Scientist: This site on the TIGR00725 family protein mixes greasy side chains with serines, an arginine and backbone polar groups. How does a 63-residue minibinder cover the grease while satisfying the polar atoms?

The target sequence is MRKVIVSIIGPSQPSKEVAETAYQVGKLVGARGWVLLSGGRTGVAEWASRGAKESGGLTVGVLPEATPESANPYIDIAIPSGMHEARNFIVVNAADAVIAIGTSFGTISEMAMALRIGKFMVGLHIPKPFILPVREVDSPEEAVSIVAEYLEGRKR

The starting binder is MNLAEKRVLYKKELKEAPKEKLKDKFISQIIGLGFQVESEEDEKEAMEIYLELYKIYEERLKQ

Computed backbone of the complex, before any changes:
């Protein structure tokens, strides 16, 4: 079986609380042996990638540019797409599950992509204004546990 | 099409969309705005447009 891919989406300039949540989610994703996928740049992507790498997980970044130089230092595999913001479809579409952490307009747009594609998605720190349907959870542990439960159901 | 042009067009489209297509139109507009967001300034402008569209969308749901 191919490795499970969990995509992390979230703001490039998160609050301290959102950044800490991203880091903890990353650690849990890595500890489960899942690949952590992100846009590969700053903020939530960086904090989650750091967490995953510290737990021995594999981290992948799909970058907007045609070169890998903007990848954050915690990306193991940098994929330079050259597609600019359209590359976010790759980040979302490759996922077996999506975890959204915090909001920014960029994150709202990626959540809309996940809904359009029909990806399983859970959210942490999703304050108003936000009206798109998302399963909100209260902790990194709950988010990762729900994803694990979902993935086990798919095996059957 | 830049964010300013999308602001005008998207508001018109959302006001005119058939109710059965309203959600799909709104989702497509959010995605389309995202393609124009490369800077912090773009982020703020896109968020403003999103909030304006959300207001129209919410009002249309009440009709």

Colleague: All the structures and binding outcomes here are computational estimates, and none has been measured. The binder's second and third helices cover the target's F105, I108, A112 and I131, with hydrogen bonds to target residues S104 and R116 and to the backbone at F105 and G106.

Scientist: What does S28A do in the binder's second helix?

Colleague: It is predicted to be neutral. Alanine lacks the hydroxyl that bonds to the target's R116, while binder E40 gains a hydrogen bond to target Q13. The serine's bond appears dispensable, and the starting design remains the running best.

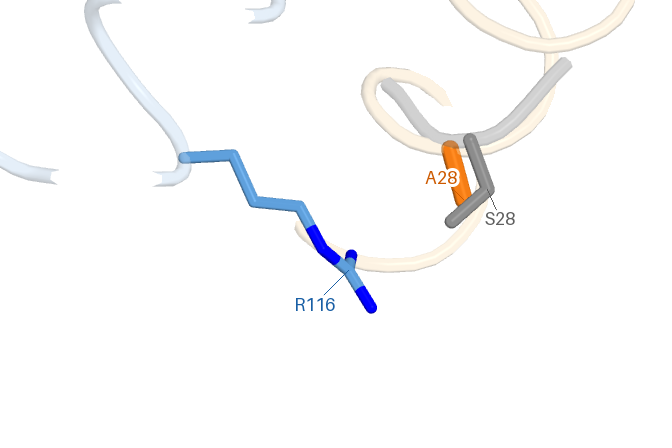
S28A is shown beside target R116, with the old side chain gray, the new one orange and target residues blue. Only one of the repeated predictions is pictured each time, with dashes for its possible hydrogen bonds; a bond that most other predictions lack is treated as absent in the text.

Scientist: And F26V, in the same helix?

Colleague: Predicted affinity holds steady. Valine still rests against the target's I131, although binder I31 loses target F89. An aromatic ring seems unnecessary here.

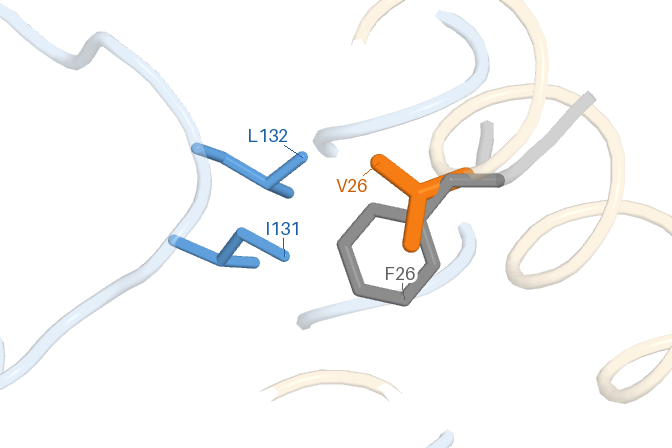
F26V is shown with target I131 and L132.

Scientist: What about S28R?

Colleague: Again, the prediction is neutral. The hydrogen bond gives way to packing against the target's R116, bringing like charges together. Binder D24 swaps its backbone hydrogen bond to R116 for a salt bridge, perhaps offsetting the repulsion.

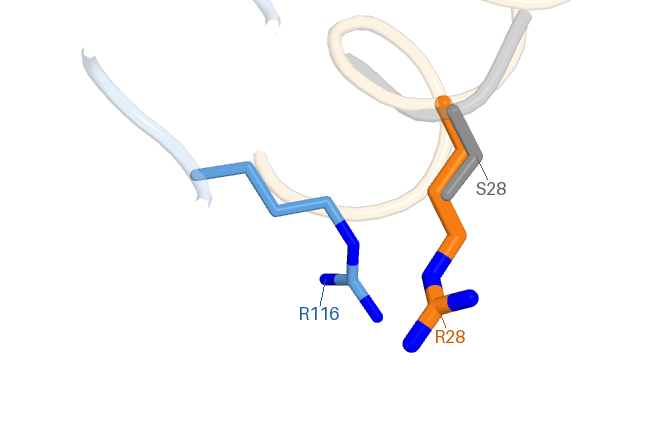
S28R is shown with target R116.

Scientist: Suppose S28D and G34K in the second helix accompany E43A in the third.

Colleague: That brings a large predicted loss. No reliable binding arrangement emerges, so the new contacts are unknown. Alanine cannot reproduce E43's hydrogen bonds to target S104, F105 and G106, and lysine might crowd the surface that glycine only grazes. The substitutions' separate effects are unresolved.

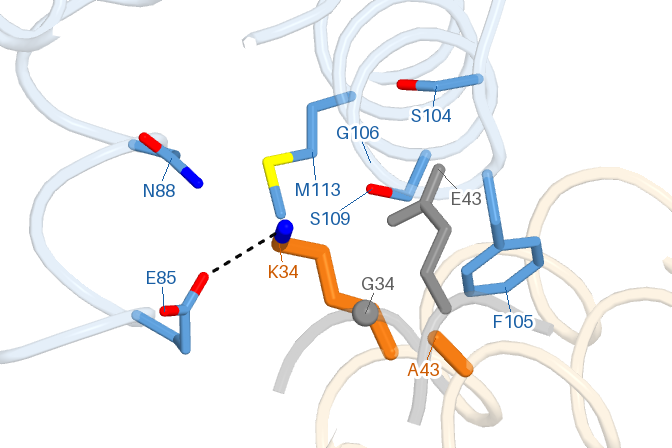
G34K and E43A are shown with target residues including E85, S104, F105 and G106.

Scientist: How do I27M and F35M, both in the second helix, fare with E40G in the third?

Colleague: The modelled interface deteriorates sharply. M27 keeps target A112 and R116 and adds L115 and P133, but M35 gives up the ring's packing on target A86 and F89. G40 loses a faint contact with target Q13. Lost packing or a less stable helix could outweigh the additions.

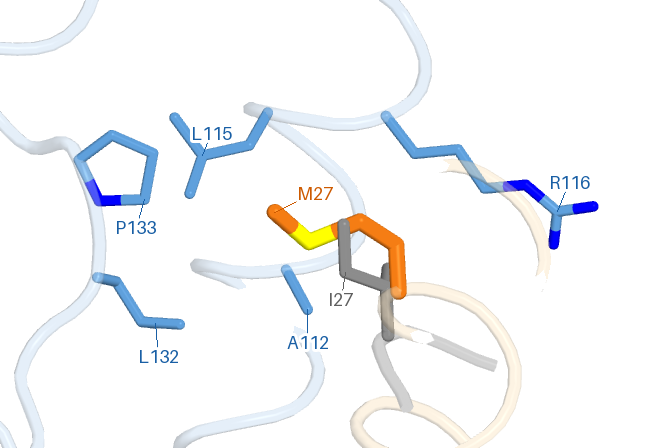
I27M is shown with target A112, L115, R116, L132 and P133.

Scientist: And L51I, in the third helix?

Colleague: No real change is predicted. Neither isomer touches the target consistently, which probably explains why.

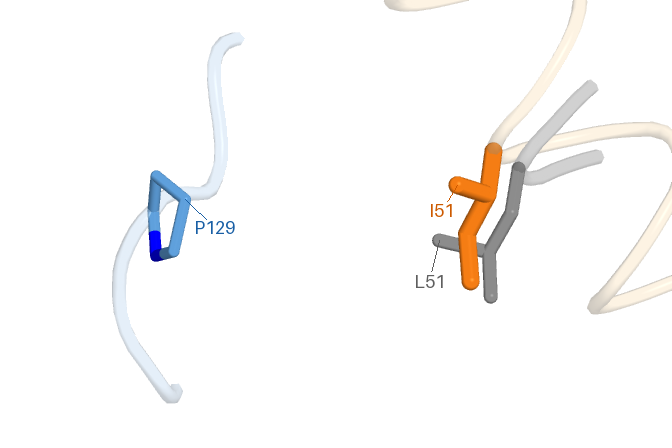
L51I is shown with target P129.

Scientist: What happens with A46I and Y57F, along that helix?

Colleague: Predicted affinity falls steeply. Isoleucine only brushes target F105, where alanine packs, and F57 loses tyrosine's contact with target I131. Binder E43 also loses its bond to the F105 backbone, suggesting that the helix sits less well.

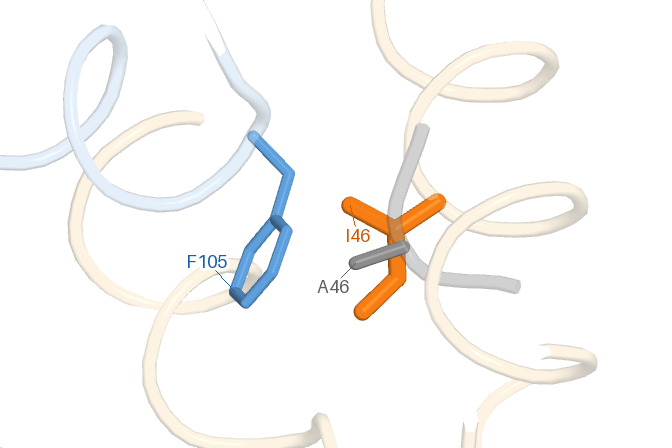
A46I is shown with target F105.

Scientist: And S28D with A46L and Y57V?

Colleague: This design is predicted to be neutral. D28 replaces the hydrogen bond to target R116 with a salt bridge, while L46 and V57 retain target F105 and I131, respectively. So neither extra bulk at 46 nor losing the hydroxyl at 57 necessarily hurts. Isoleucine's branching near the backbone may matter.

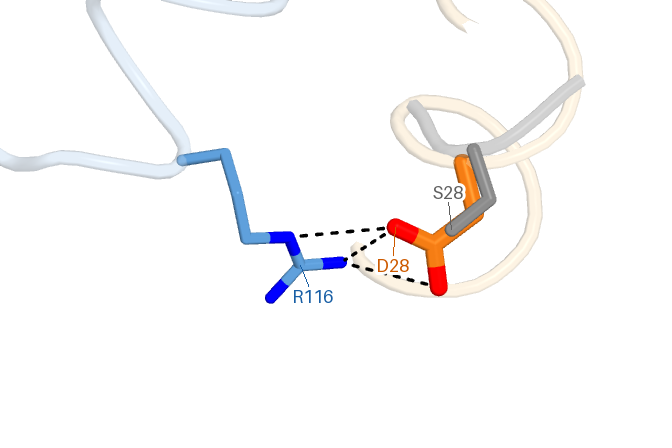
S28D is shown with target R116.

Scientist: What about F26L with V37A, in the loop between those helices?

Colleague: The pair is predicted to be deleterious. L26 maintains contact with target I131, but alanine scarcely reaches target F105, which valine helps cover. Since position 26 tolerates valine, the loop substitution is the likelier cause, though it isn't isolated. The starting design is still the running best.

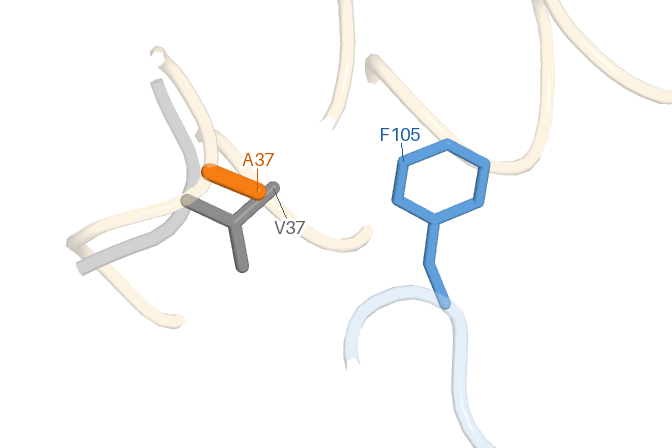
V37A is shown with target F105.

Scientist: How about Q36S at the second helix's end, with E43D and Y54Q in the third?

Colleague: The modelled interface improves, making this the running best. Position 36 has no lasting target contact either way. The shorter D43 loses the hydrogen bond to target S104 but keeps those to the F105 and G106 backbone, where a carboxylate suits the amide groups. Q54 retains target I131 and adds a bond to the target's P129 backbone, while binder E40 gains one to target S12. No single substitution can take the credit.

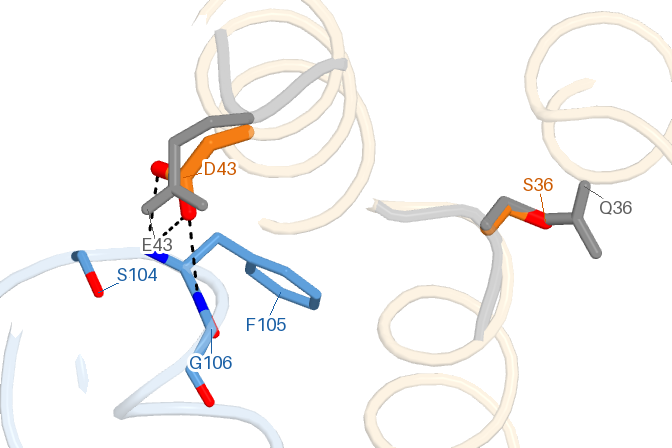
E43D and Q36S are shown with target S104, F105 and G106.

Scientist: Then Y50F, in the third helix?

Colleague: Predicted affinity stays level, so it isn't kept. Both rings lie against target F105 and I108, suggesting that the hydroxyl contributes little.

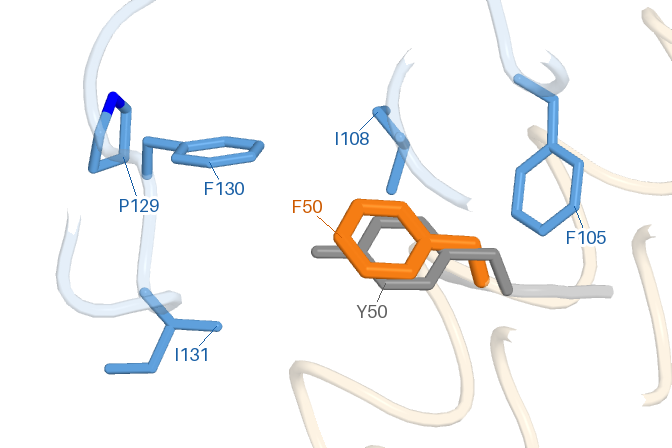
Y50F is shown with target residues including F105, I108 and I131.

Scientist: And M47N, one turn earlier?

Colleague: It is predicted to be neutral and is also left behind. Methionine contacts target S104, F105 and I108, whereas the shorter, polar asparagine only skims F105. Binder Y50 gains target I131, but the contacts don't fully explain this tolerance.

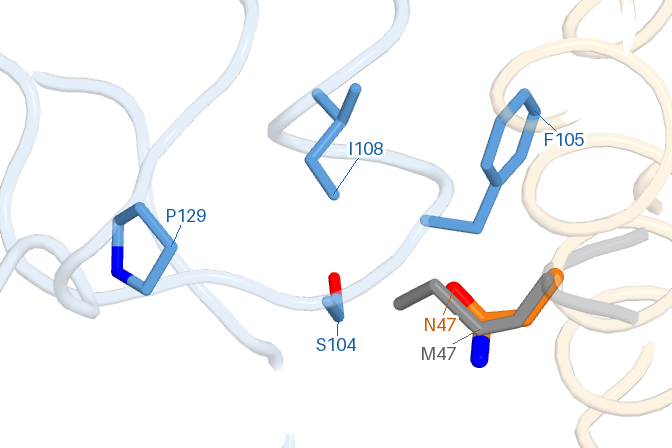
M47N is shown with target S104, F105, I108 and P129.

Scientist: What does E48K do next door?

Colleague: It gives a predicted gain and joins the running best. Neither side chain makes a steady target contact, so the contacts offer no explanation. The charge reversal might act through longer-range electrostatics or the binder's own stability.

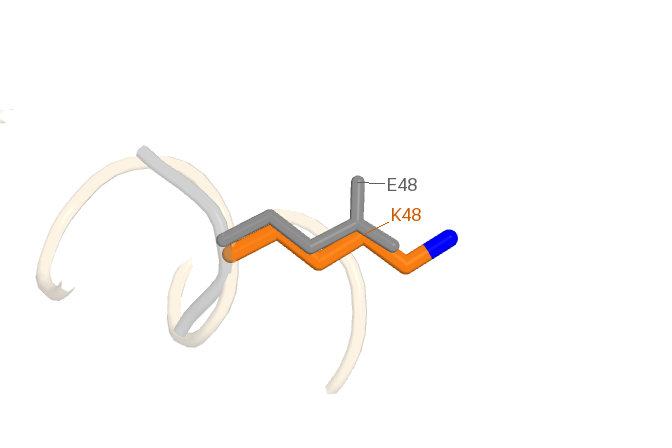
E48K is shown with no target residue close enough to draw.

Scientist: What about D43F with Y50M?

Colleague: The pair is predicted to be strongly deleterious, leaving no trustworthy model of the complex. Phenylalanine cannot accept aspartate's hydrogen bonds from the target backbone, and methionine removes the ring covering target F105 and I108. Either could contribute.

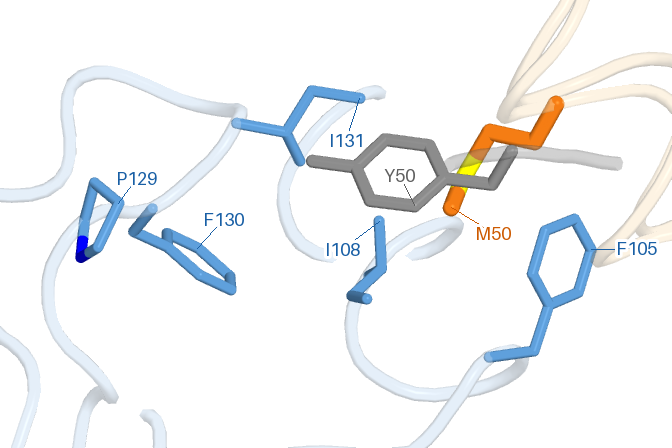
Y50M is shown with target residues including F105, I108 and I131.

Scientist: And D43P alone?

Colleague: Predicted affinity falls dramatically. Proline loses both the packing on target F105 and the bonds to the F105 and G106 backbone. That supports an anchoring role for the carboxylate, although proline may also distort the helix.

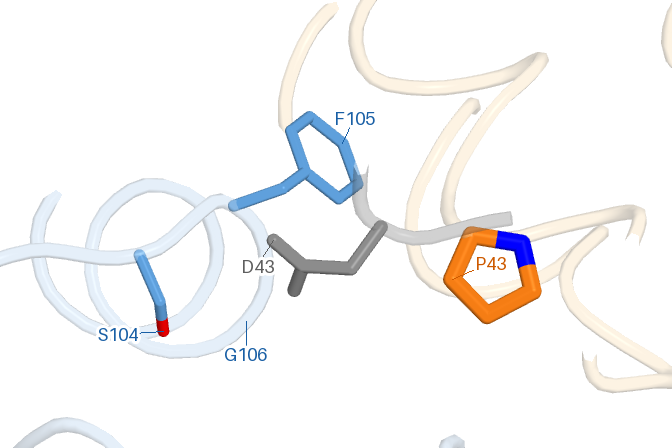
D43P is shown with target S104, F105 and G106.

Scientist: Back in the second helix, what does I30E do?

Colleague: The result is a predicted loss. Isoleucine contacts target F105, I108 and A112. Glutamate keeps only A112 of these, despite a new backbone hydrogen bond to target S109. A charge probably suits this greasy patch poorly, and the E48K design remains the running best.

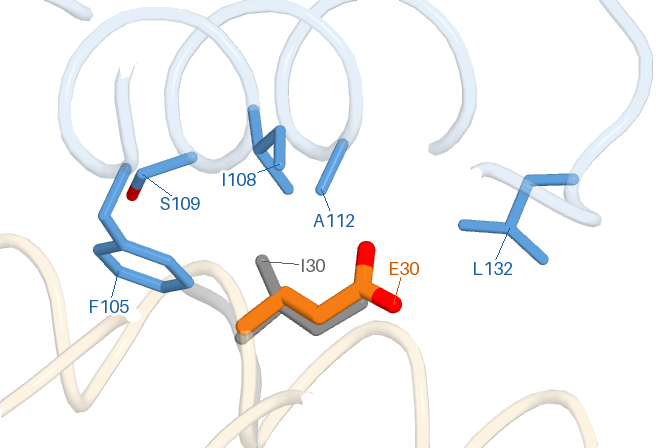
I30E is shown with target F105, I108, S109, A112 and L132.

Scientist: And I30L with Q54S?

Colleague: Together they are predicted to be beneficial and become the running best. Leucine keeps target F105 and A112, trades I108 for L132, and adds a backbone hydrogen bond to S109. Binder S54 loses the bond to target P129 and hardly meets I131, which binder Y50 now contacts. Better nonpolar fit is plausible, but neither substitution is isolated.

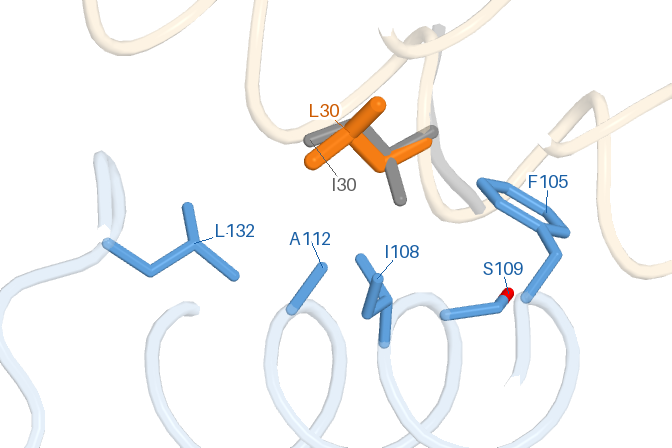
I30L is shown with target F105, I108, S109, A112 and L132.

Scientist: Which design comes out best overall?

Colleague: That last one, with a confidently modelled interface and a large predicted gain over the start. It carries I30L, Q36S, E43D, E48K and Y54S.

Its sequence is MNLAEKRVLYKKELKEAPKEKLKDKFISQLIGLGFSVESEEDDKEAMKIYLELSKIYEERLKQ

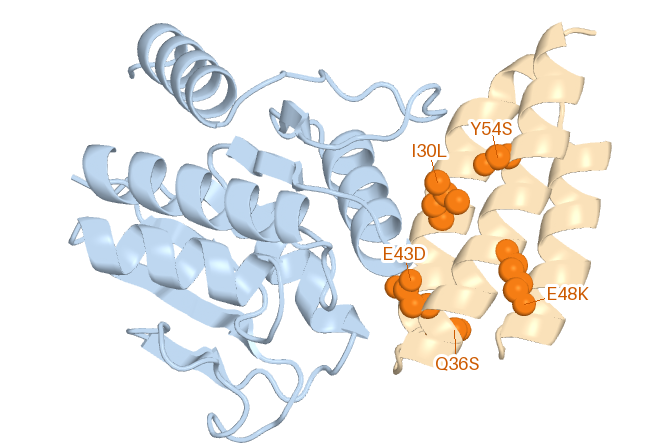
The final complex shows the target in pale blue, the binder in pale orange and the substituted side chains as orange spheres.

Scientist: So what does this target want from a binder?

Colleague: The predictions favor a carboxylate at binder position 43, facing the target's F105 and G106 backbone, and nonpolar cover around F105 from binder L30, L33, V37, A46 and a ring at 50. Binder I27, I31 and F35 extend that cover toward target A112 and M113, while F26 and Y57 meet target I131. Lysine is favored over glutamate at 48, and binder positions 26, 28, 47 and 51 tolerate some variation.

They disfavor proline at 43 and glutamate at 30. Combined substitutions also suggest caution with nonpolar residues at 43, lysine at 34, isoleucine at 46, alanine at 37 and removing the rings at 35 or 50.